# Mutating a nanobody against a winged helix protein

The surface this nanobody covers is made mostly of helices and loops, with nonpolar side chains lying among charged ones. It belongs to a winged helix DNA-binding domain-containing protein from the Terrabacteria group.

Target sequence: MLEPRFDTVIHAPVRLRICGLLNPVDRLDFSVLRTALDISDATLSKHLKTLINAGYVASTRAASTRRTDARRLTWLSLTANGRHAFDSHILALRIIAGDPGETSSQDHVATERNRTHEPR

Starting nanobody: EVQLVESGGGLVQAGGSLRLFCAASGFTLRDYSLAWLRQAPGKRREWVALITKSDRTGYAKSVKDRFTISRDNAKNTVSLQMNSLKPEDTAIYFCAKLDFEPVLVLGSWGQGTQVTVSS

Predicted starting complex, target first:
């Protein structure tokens, strides 16, 4: 099953955020990811290369016009390994932070506390 | 409690327009980045549009120049204006709050609103 496992590739400020944005969707356009992160193209490309080399992110070419901007043609997604590694990493972080990490048996209630239950 | 409720979906002919709305309660919309996602039958869920806390916008290539995301902080709503609709735009559309960081809050999006574009 899912076991806590700290991952040094994912545990960088930018790469953690990249995985967080990719996790709820099947794929995400490069330009949207850059806008959400508010970082340079060069910085984003560097971190994506690291995640791709680790086997955690896949880039796929969308059917598109014959534009020369390769980044406009590229979709990004978490691989199955990437999703598993990200989920395991988040579980490990919960343990490190002193939260028993009870993701299945969360203690949130259907009242005002839910808006403050977020990991902040 | 935090809630996002989508509305405005429906059946529209190709080439037509539709405006989706997302009403937020339990939080101040101004303080967050917001997104529209969609999932077509038998297709993967995909990102559509994003608006950041500083009102910078991003669009999927397939909808750029046809869709416009905007927010109304006074009404605590975000909307998606969809023009020049195509059958490929048929999907359930979801509004999502990006919490302090770029992590979507799964409990903050509802059942979505269906958009059906007929040829």
């Amino acid at each position: 099953m899912l076991e806590p496992r700290f991952d040094t590739v994912i545990h960088a400020p930018v790469r953690l955020r990249i995985c967080g944005l990719l996790n709820p969707v099947d794929r995400l356009d490069f330009s949207v990811l850059r806008t959400a992160l508010d970082i340079s193209d060069a910085t984003l490309s560097k971190h994506l290369k690291t995640l791709i080399n680790a086997g955690y992110v896949a880039s796929t070419r969308a059917a598109s016009t014959r534009r020369t901007d390769a980044r406009r043609l590229t979709w990004l997604s978490l691989t199955a390994n990437g999703r598993h590694a990200f989920d395991s990493h988040i579980l490990a972080l919960r343990i490190i932070a002193g939260d028993p990490g009870e993701t299945s048996s969360q203690d949130h209630v259907a009242t005002e506390r839910n808006r403050t239950h977020e990991p902040r | 409690e935090v809630q996002l409720v989508e509305s405005g979906g429906g059946l529209v002919q190709a080439g037509g327009s539709l405006r989706l709305f997302c009403a937020a309660s339990g939080f101040t919309l101004r303080d967050y980045s917001l997104a529209w996602l969609r999932q077509a039958p038998g297709k993967r869920r995909e990102w559509v549009a994003l608006i950041t806390k500083s009102d910078r916008t991003g669009y999927a290539k397939s909808v750029k120049d046809r869709f416009t995301i905007s927010r109304d902080n006074a009404k605590n709503t975000v909307s998606l204006q969809m023009n020049s609709l195509k059958p490929e735009d048929t999907a359930i559309y979801f509004c999502a709050k990006l919490d302090f960081e770029p992590v979507l809050v799964l409990g903050s999006w509802g059942q979505g609103t269906q958009v059906t574009v007929s040829s």

All structures here are modeled, so read every effect on binding as a prediction, not a measurement. Numbering runs sequentially along each chain, without an antibody scheme. The starting nanobody, which has no reliable placement on the target, is the first working design.

## 1. L50A/L98F/L104M

L50A/L98F/L104M comes out behind the start in the prediction. It shortens a CDR2 leucine and swaps two CDR3 leucines for other hydrophobic residues. Neither version docks convincingly, so contacts cannot explain the result, and the start is retained.

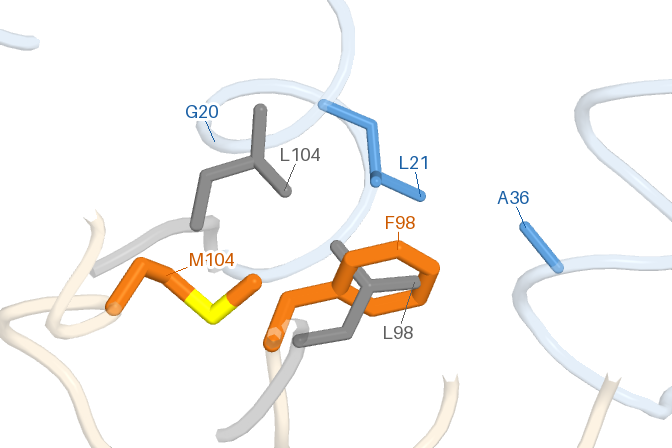
L104M and L98F near target Gly20, Leu21 and Ala36, with the old binder overlaid on the new pose, old side chains gray, new ones orange and target residues blue. Each close-up shows one of several predicted models, with close polar atoms joined by dashes; the discussion ignores those that don't recur across predictions.

## 2. L104Y

L104Y is computed to be about neutral. The new CDR3 tyrosine rests against target Gly20, where the lack of a side chain can leave room for a ring. That contact brings no clear advantage, and the working design stays as it is.

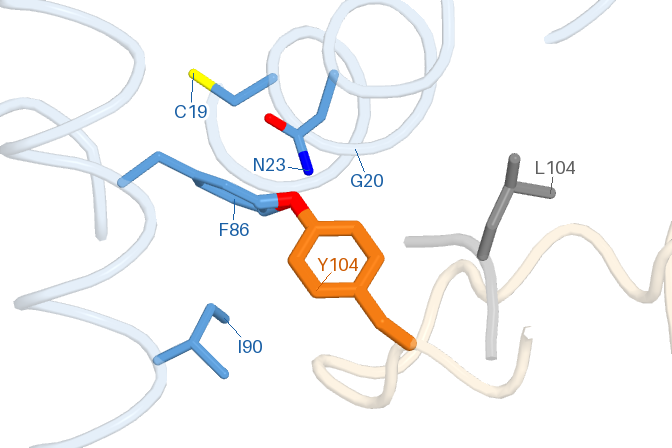
L104Y near target Gly20, Phe86 and Ile90, with the old binder overlaid on the new pose.

## 3. V105L/G107I

V105L/G107I is expected to enhance affinity and becomes the working design. The nanobody now has a credible placement, with CDR3 Ile107 grazing target Gly20 and Pro24, while binder Leu105 finds no lasting partner. Replacing glycine may restrict the loop usefully, but neither mutation can be credited separately.

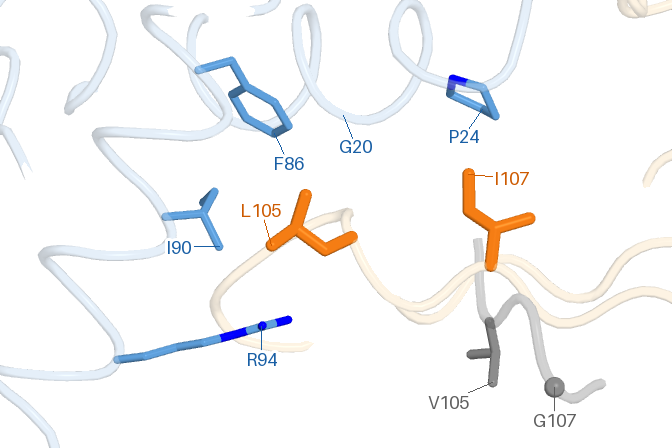
V105L/G107I near target Gly20, Pro24 and Ile90, with the old binder overlaid on the new pose.

## 4. G58Y/Y59N

The prediction puts G58Y/Y59N behind the working design, so it is dropped. Beforehand, CDR2 Gly58 lightly touches target Val32 and Thr35, and the backbone of binder Tyr59 hydrogen-bonds to target Ser31. Afterward the placement is uncertain. A large side chain at 58 may crowd this helix, though losing the ring at 59 could also matter.

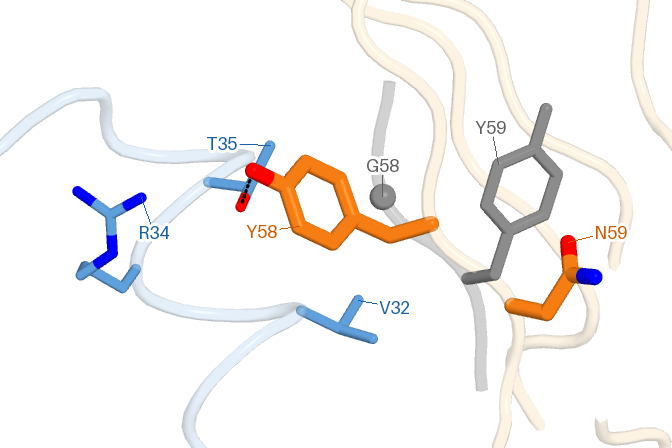
G58Y/Y59N beside target Val32, Arg34 and Thr35.

## 5. L50G/R56E

L50G/R56E is computed to be unfavorable and is not kept. In the working design, CDR2 Leu50 sits against target Thr35 and Ala36, and binder Arg56 forms a salt bridge with target Asp38. Glycine removes the packing side chain, while glutamate would face a like charge. Either could explain why the mutant no longer docks reliably.

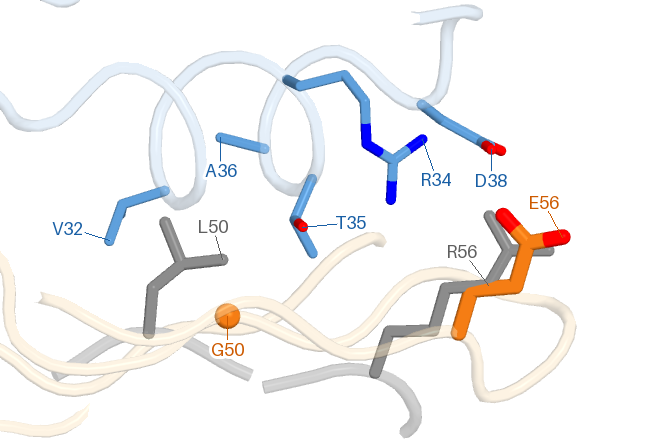
L50G/R56E beside target Thr35, Ala36 and Asp38.

## 6. L105D

With L105D, expected affinity is essentially unchanged, and the working design keeps leucine. Neither side chain holds a persistent target contact, which may be why a charge is tolerated here. The pose shifts and binder Phe100 meets target Leu21, without a net benefit.

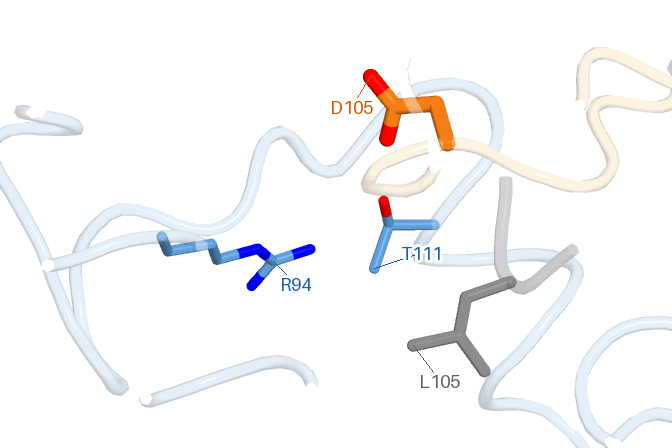
L105D near target Arg94 and Thr111, with the old binder overlaid on the new pose.

## 7. L106T

L106T comes out ahead in the prediction and is carried forward. This CDR3 position has no stable target contact before or after, so contacts do not explain the gain. The smaller, more polar threonine may simply suit the loop's shape or exposure better.

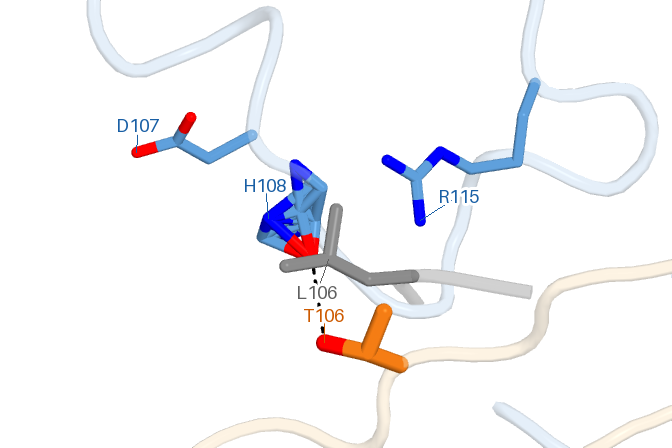
L106T with target Asp107, His108 and Arg115.

## 8. L50I/P102G

L50I/P102G is computed to be favorable, and both mutations join the working design. Binder Ile50 covers target Thr35 and Ala36 just as leucine does, and CDR3 Gly102, like proline, only brushes target Arg17. With the partners unchanged, the gain might reflect a better-fitting branch at 50 or a freer backbone at 102.

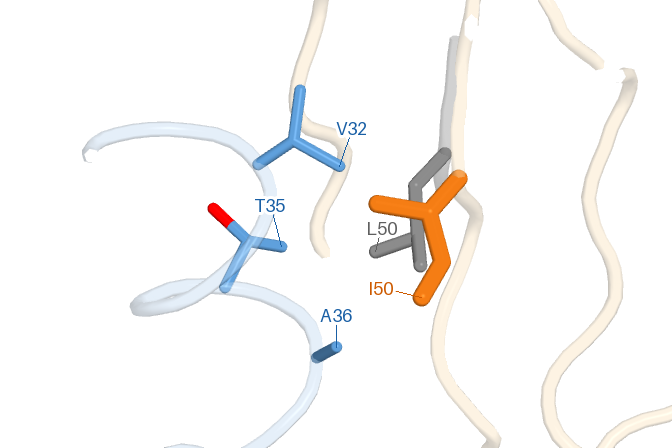
L50I beside target Val32, Thr35 and Ala36.

## 9. T106F/I107A

T106F/I107A is expected to reduce affinity sharply and is discarded. Light contacts disappear at both positions: binder 106 leaves target Ala110, and binder 107 leaves target Gly20 and Pro24. The pose shifts, bringing binder Val103 onto target Leu16. The lost contacts seem too slight for such a penalty, which suggests an effect on CDR3 conformation.

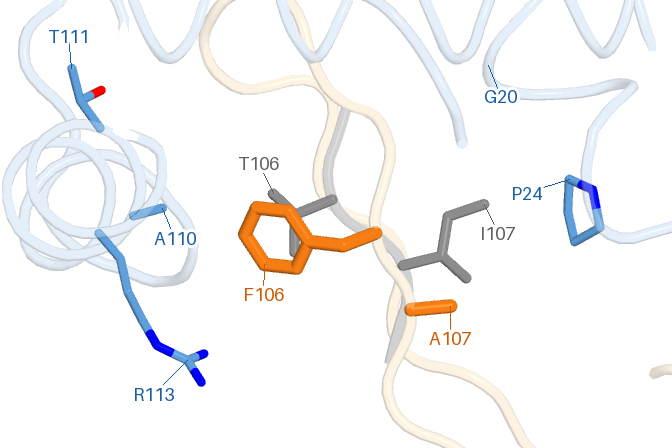
T106F/I107A with target Gly20, Pro24 and Ala110.

## 10. R56K/T57L/L104Y

R56K/T57L/L104Y finishes ahead in the prediction and becomes the working design. Binder Lys56 preserves the salt bridge to target Asp38 and also packs against it, while Leu57, like threonine, just skims target Thr35. Binder Tyr104 retains leucine's hydrophobic partners, target Leu16 and Ile90, but not target Thr111.

The pose shifts, separating binder Ile50 from target Thr35, breaking binder Tyr59's hydrogen bond to target Ser31, and bringing framework Arg44 near the like charge of target Arg83. Better packing at 56 or 104 may outweigh these costs, although the mutations' shares are unknown.

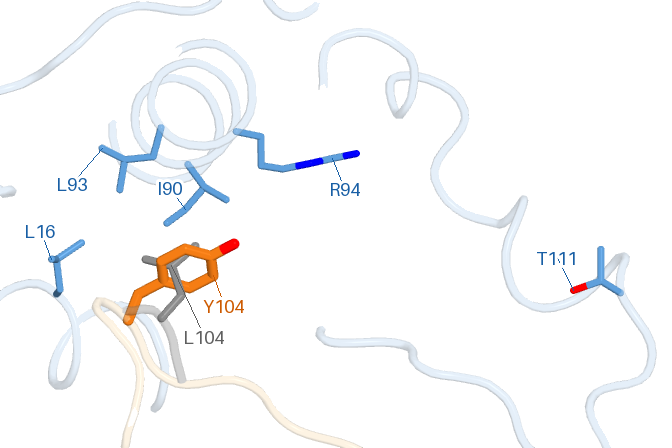
L104Y among target Leu16, Ile90, Leu93 and Thr111.

## 11. K56Y/L105W

K56Y/L105W is computed to be strongly unfavorable, so the working design stands. Tyrosine cannot replace binder Lys56's charge pairing with target Asp38. Binder Leu105 by now nestles against target Gly20 and Leu21, where tryptophan may be too bulky. The mutant has no dependable pose, leaving both explanations open.

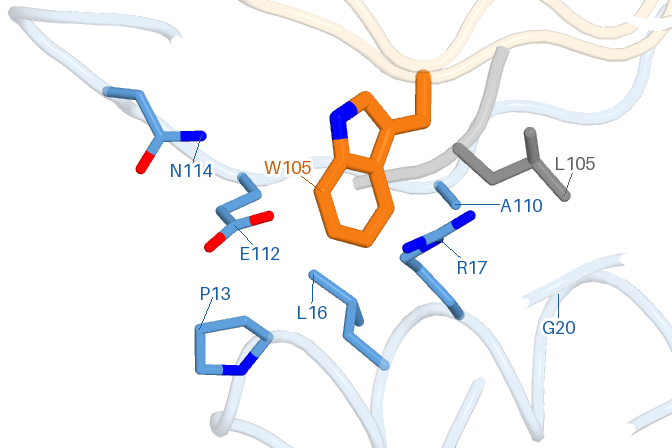
L105W near target Leu16, Arg17 and Gly20.

## 12. K56L/Y104F

Reduced affinity is expected for K56L/Y104F, which is not adopted. Binder Leu56 still touches target Asp38 but cannot form the salt bridge. The ring at binder 104 keeps target Ile90 and trades target Leu16 for Leu93. Losing the charge pair is a plausible cause, though the missing tyrosine hydroxyl may contribute.

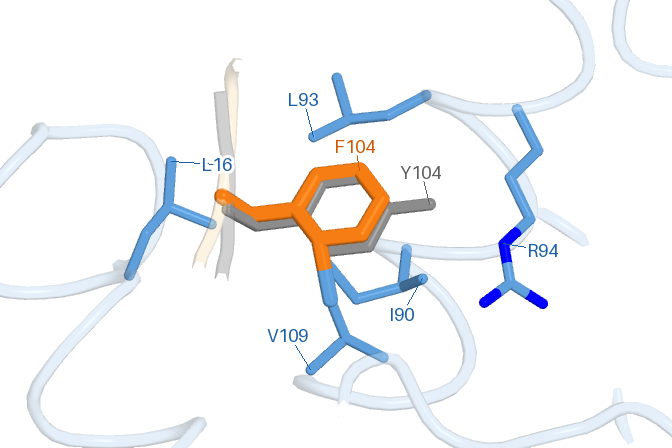
Y104F among target Leu16, Ile90 and Leu93.

## 13. F100D/G102N

F100D/G102N falls far behind in the prediction and is set aside. In the working design, the backbones of CDR3 Phe100 and Gly102 hydrogen-bond to target Arg17, and Phe100 also packs against it. The mutant exchanges all this for a salt bridge from Asp100, and in the shifted pose binder Thr106 meets target His108. Charge pairing appears to be a poor substitute for that close fit around the arginine.

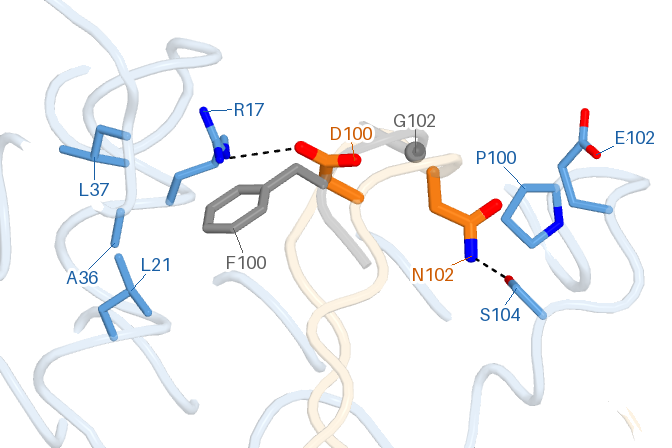
F100D/G102N near target Arg17, Leu21 and Leu37.

## 14. G58K/Y59F

A large reduction in affinity is expected from G58K/Y59F, and neither mutation is kept. Where glycine only grazes target Thr35, binder Lys58 presses against target Ser31, Val32 and Thr35. Either ring at binder 59 makes only slight contact with target Val32. The pose moves, and binder Lys56 loses its packing against target Asp38. As in design 4, bulk at 58 may displace CDR2, though both designs also alter 59.

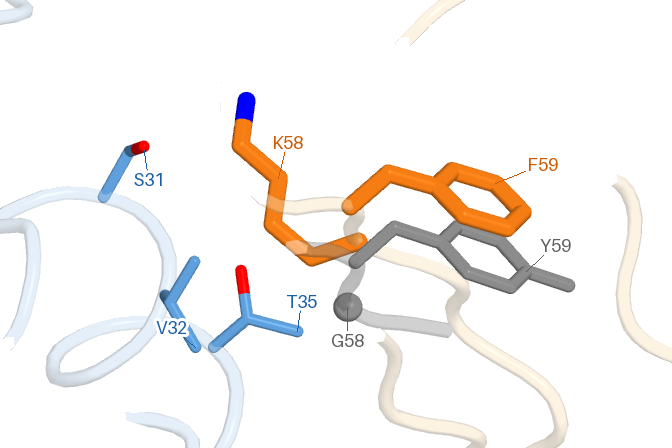
G58K/Y59F beside target Ser31, Val32 and Thr35.

## 15. T52Q

T52Q is computed to be unfavorable, so threonine stays. CDR2 Thr52 rests on target Thr35; glutamine keeps that contact, hydrogen-bonds to the same residue's backbone and reaches target Asp38. However, the pose shifts, costing the packing of binder Lys56 on target Asp38 and of framework Lys61 on target Leu73. The longer side chain seems to gain locally at the expense of the wider fit.

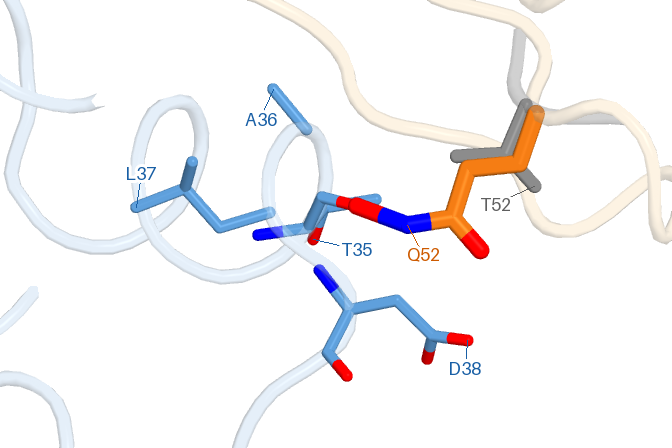
T52Q beside target Thr35, Ala36, Leu37 and Asp38.

## 16. I50V/L105D

I50V/L105D comes out behind in the prediction and is dropped. Binder Val50 adds target Thr35 to isoleucine's contact with Ala36, but Asp105 gives up leucine's hold on target Gly20 and Leu21. In the shifted pose, binder Tyr104 gains target Arg94 and Asp99, binder Ile107 gains target Leu21, and binder Gly102 loses its hydrogen bond to target Arg17.

L105D is neutral in design 6, where leucine has no steady partner. Here it has nonpolar packing to lose, which may explain the difference, although I50V could share responsibility.

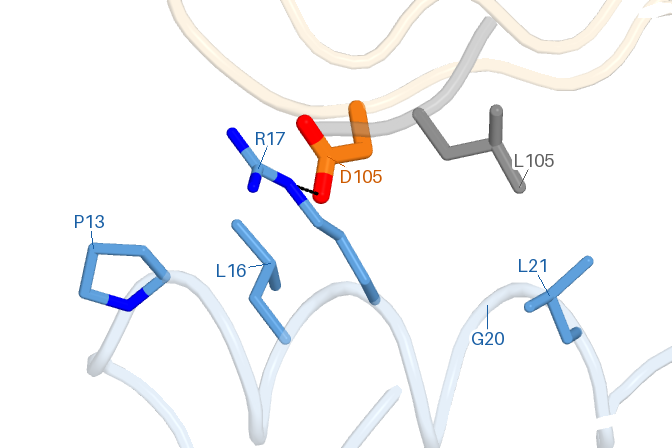
L105D near target Arg17, Gly20 and Leu21.

## 17. T52V/S54Q

T52V/S54Q is expected to reduce affinity, leaving the working design in place. Binder Val52 keeps target Thr35 and adds Ala36, while Gln54 loses serine's faint contact with target Asp38. As the pose moves, framework Lys61 gains a salt bridge to target Asp29, but binder Lys56 stops packing on Asp38. That loss also accompanies designs 14 and 15, suggesting a shared cause.

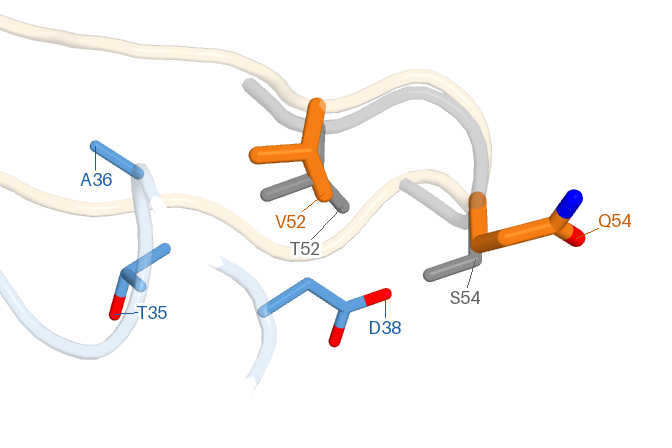
T52V/S54Q beside target Thr35, Ala36 and Asp38.

## 18. Y104D

Y104D is computed to be unfavorable and is not carried forward. The tyrosine lies against target Leu16 and Ile90, whereas aspartate packs and forms a salt bridge with target Arg94. The pose shifts, with binder Leu98 and Phe100 settling on target Leu21 and the CDR3 backbone hydrogen bonds to target Arg17 breaking. The new contacts apparently do not repay the lost hydrogen bonds and ring packing.

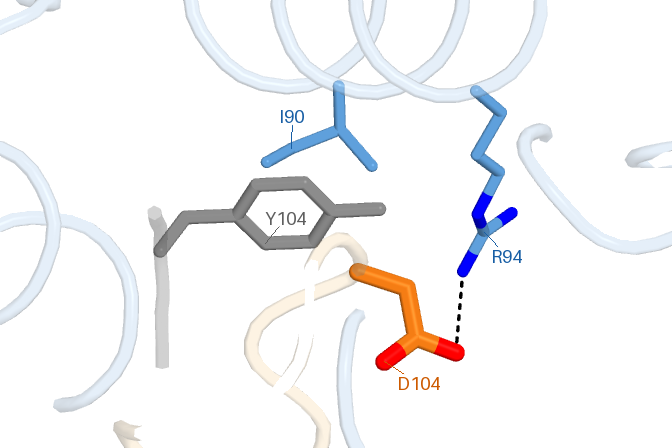
Y104D near target Ile90 and Arg94, with the old binder overlaid on the new pose.

## The best design and what the target wants

Design 10 is the best overall, carrying L50I/R56K/T57L/P102G/L104Y/V105L/L106T/G107I. It comes out far ahead of the start in the prediction, with moderate confidence in the modeled interface.

Final nanobody: EVQLVESGGGLVQAGGSLRLFCAASGFTLRDYSLAWLRQAPGKRREWVAIITKSDKLGYAKSVKDRFTISRDNAKNTVSLQMNSLKPEDTAIYFCAKLDFEGVYLTISWGQGTQVTVSS

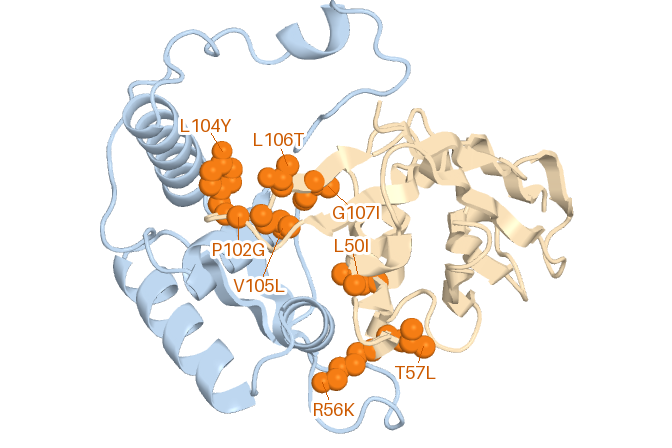
The whole final complex, with the target pale blue, the binder pale orange and side chains that differ from the start as orange spheres.

In CDR3, the predictions favor hydrophobic packing: Tyr104 on target Leu16 and Ile90, and Leu105 on target Gly20 and Leu21. They also favor keeping binder Phe100 and Gly102, whose backbones engage target Arg17. Binder Thr106 is the only individually isolated gain, despite making little contact.

In CDR2, they favor a positive side chain at 56 against target Asp38, a branched hydrophobic residue at 50 on target Ala36, compact threonine at 52 on target Thr35, and probably glycine at 58. Most of these preferences are inferred from combined mutations.

The unmutated framework also carries the modeled interface. Its Trp47 covers target Leu21, Val25 and Leu28, and its Trp109 lies on target Pro24 and Glu118. Binder Arg44 and Lys61 form salt bridges with target Asp26 and Asp69, respectively, and binder Arg45 hydrogen-bonds to the backbone of target Arg120.

The predictions argue against removing the positive charge at binder 56, lengthening the small CDR2 side chains, or replacing well-packed CDR3 residues with aspartate. Here they favor preserving the overall fit over adding a hydrogen bond or salt bridge that disturbs it.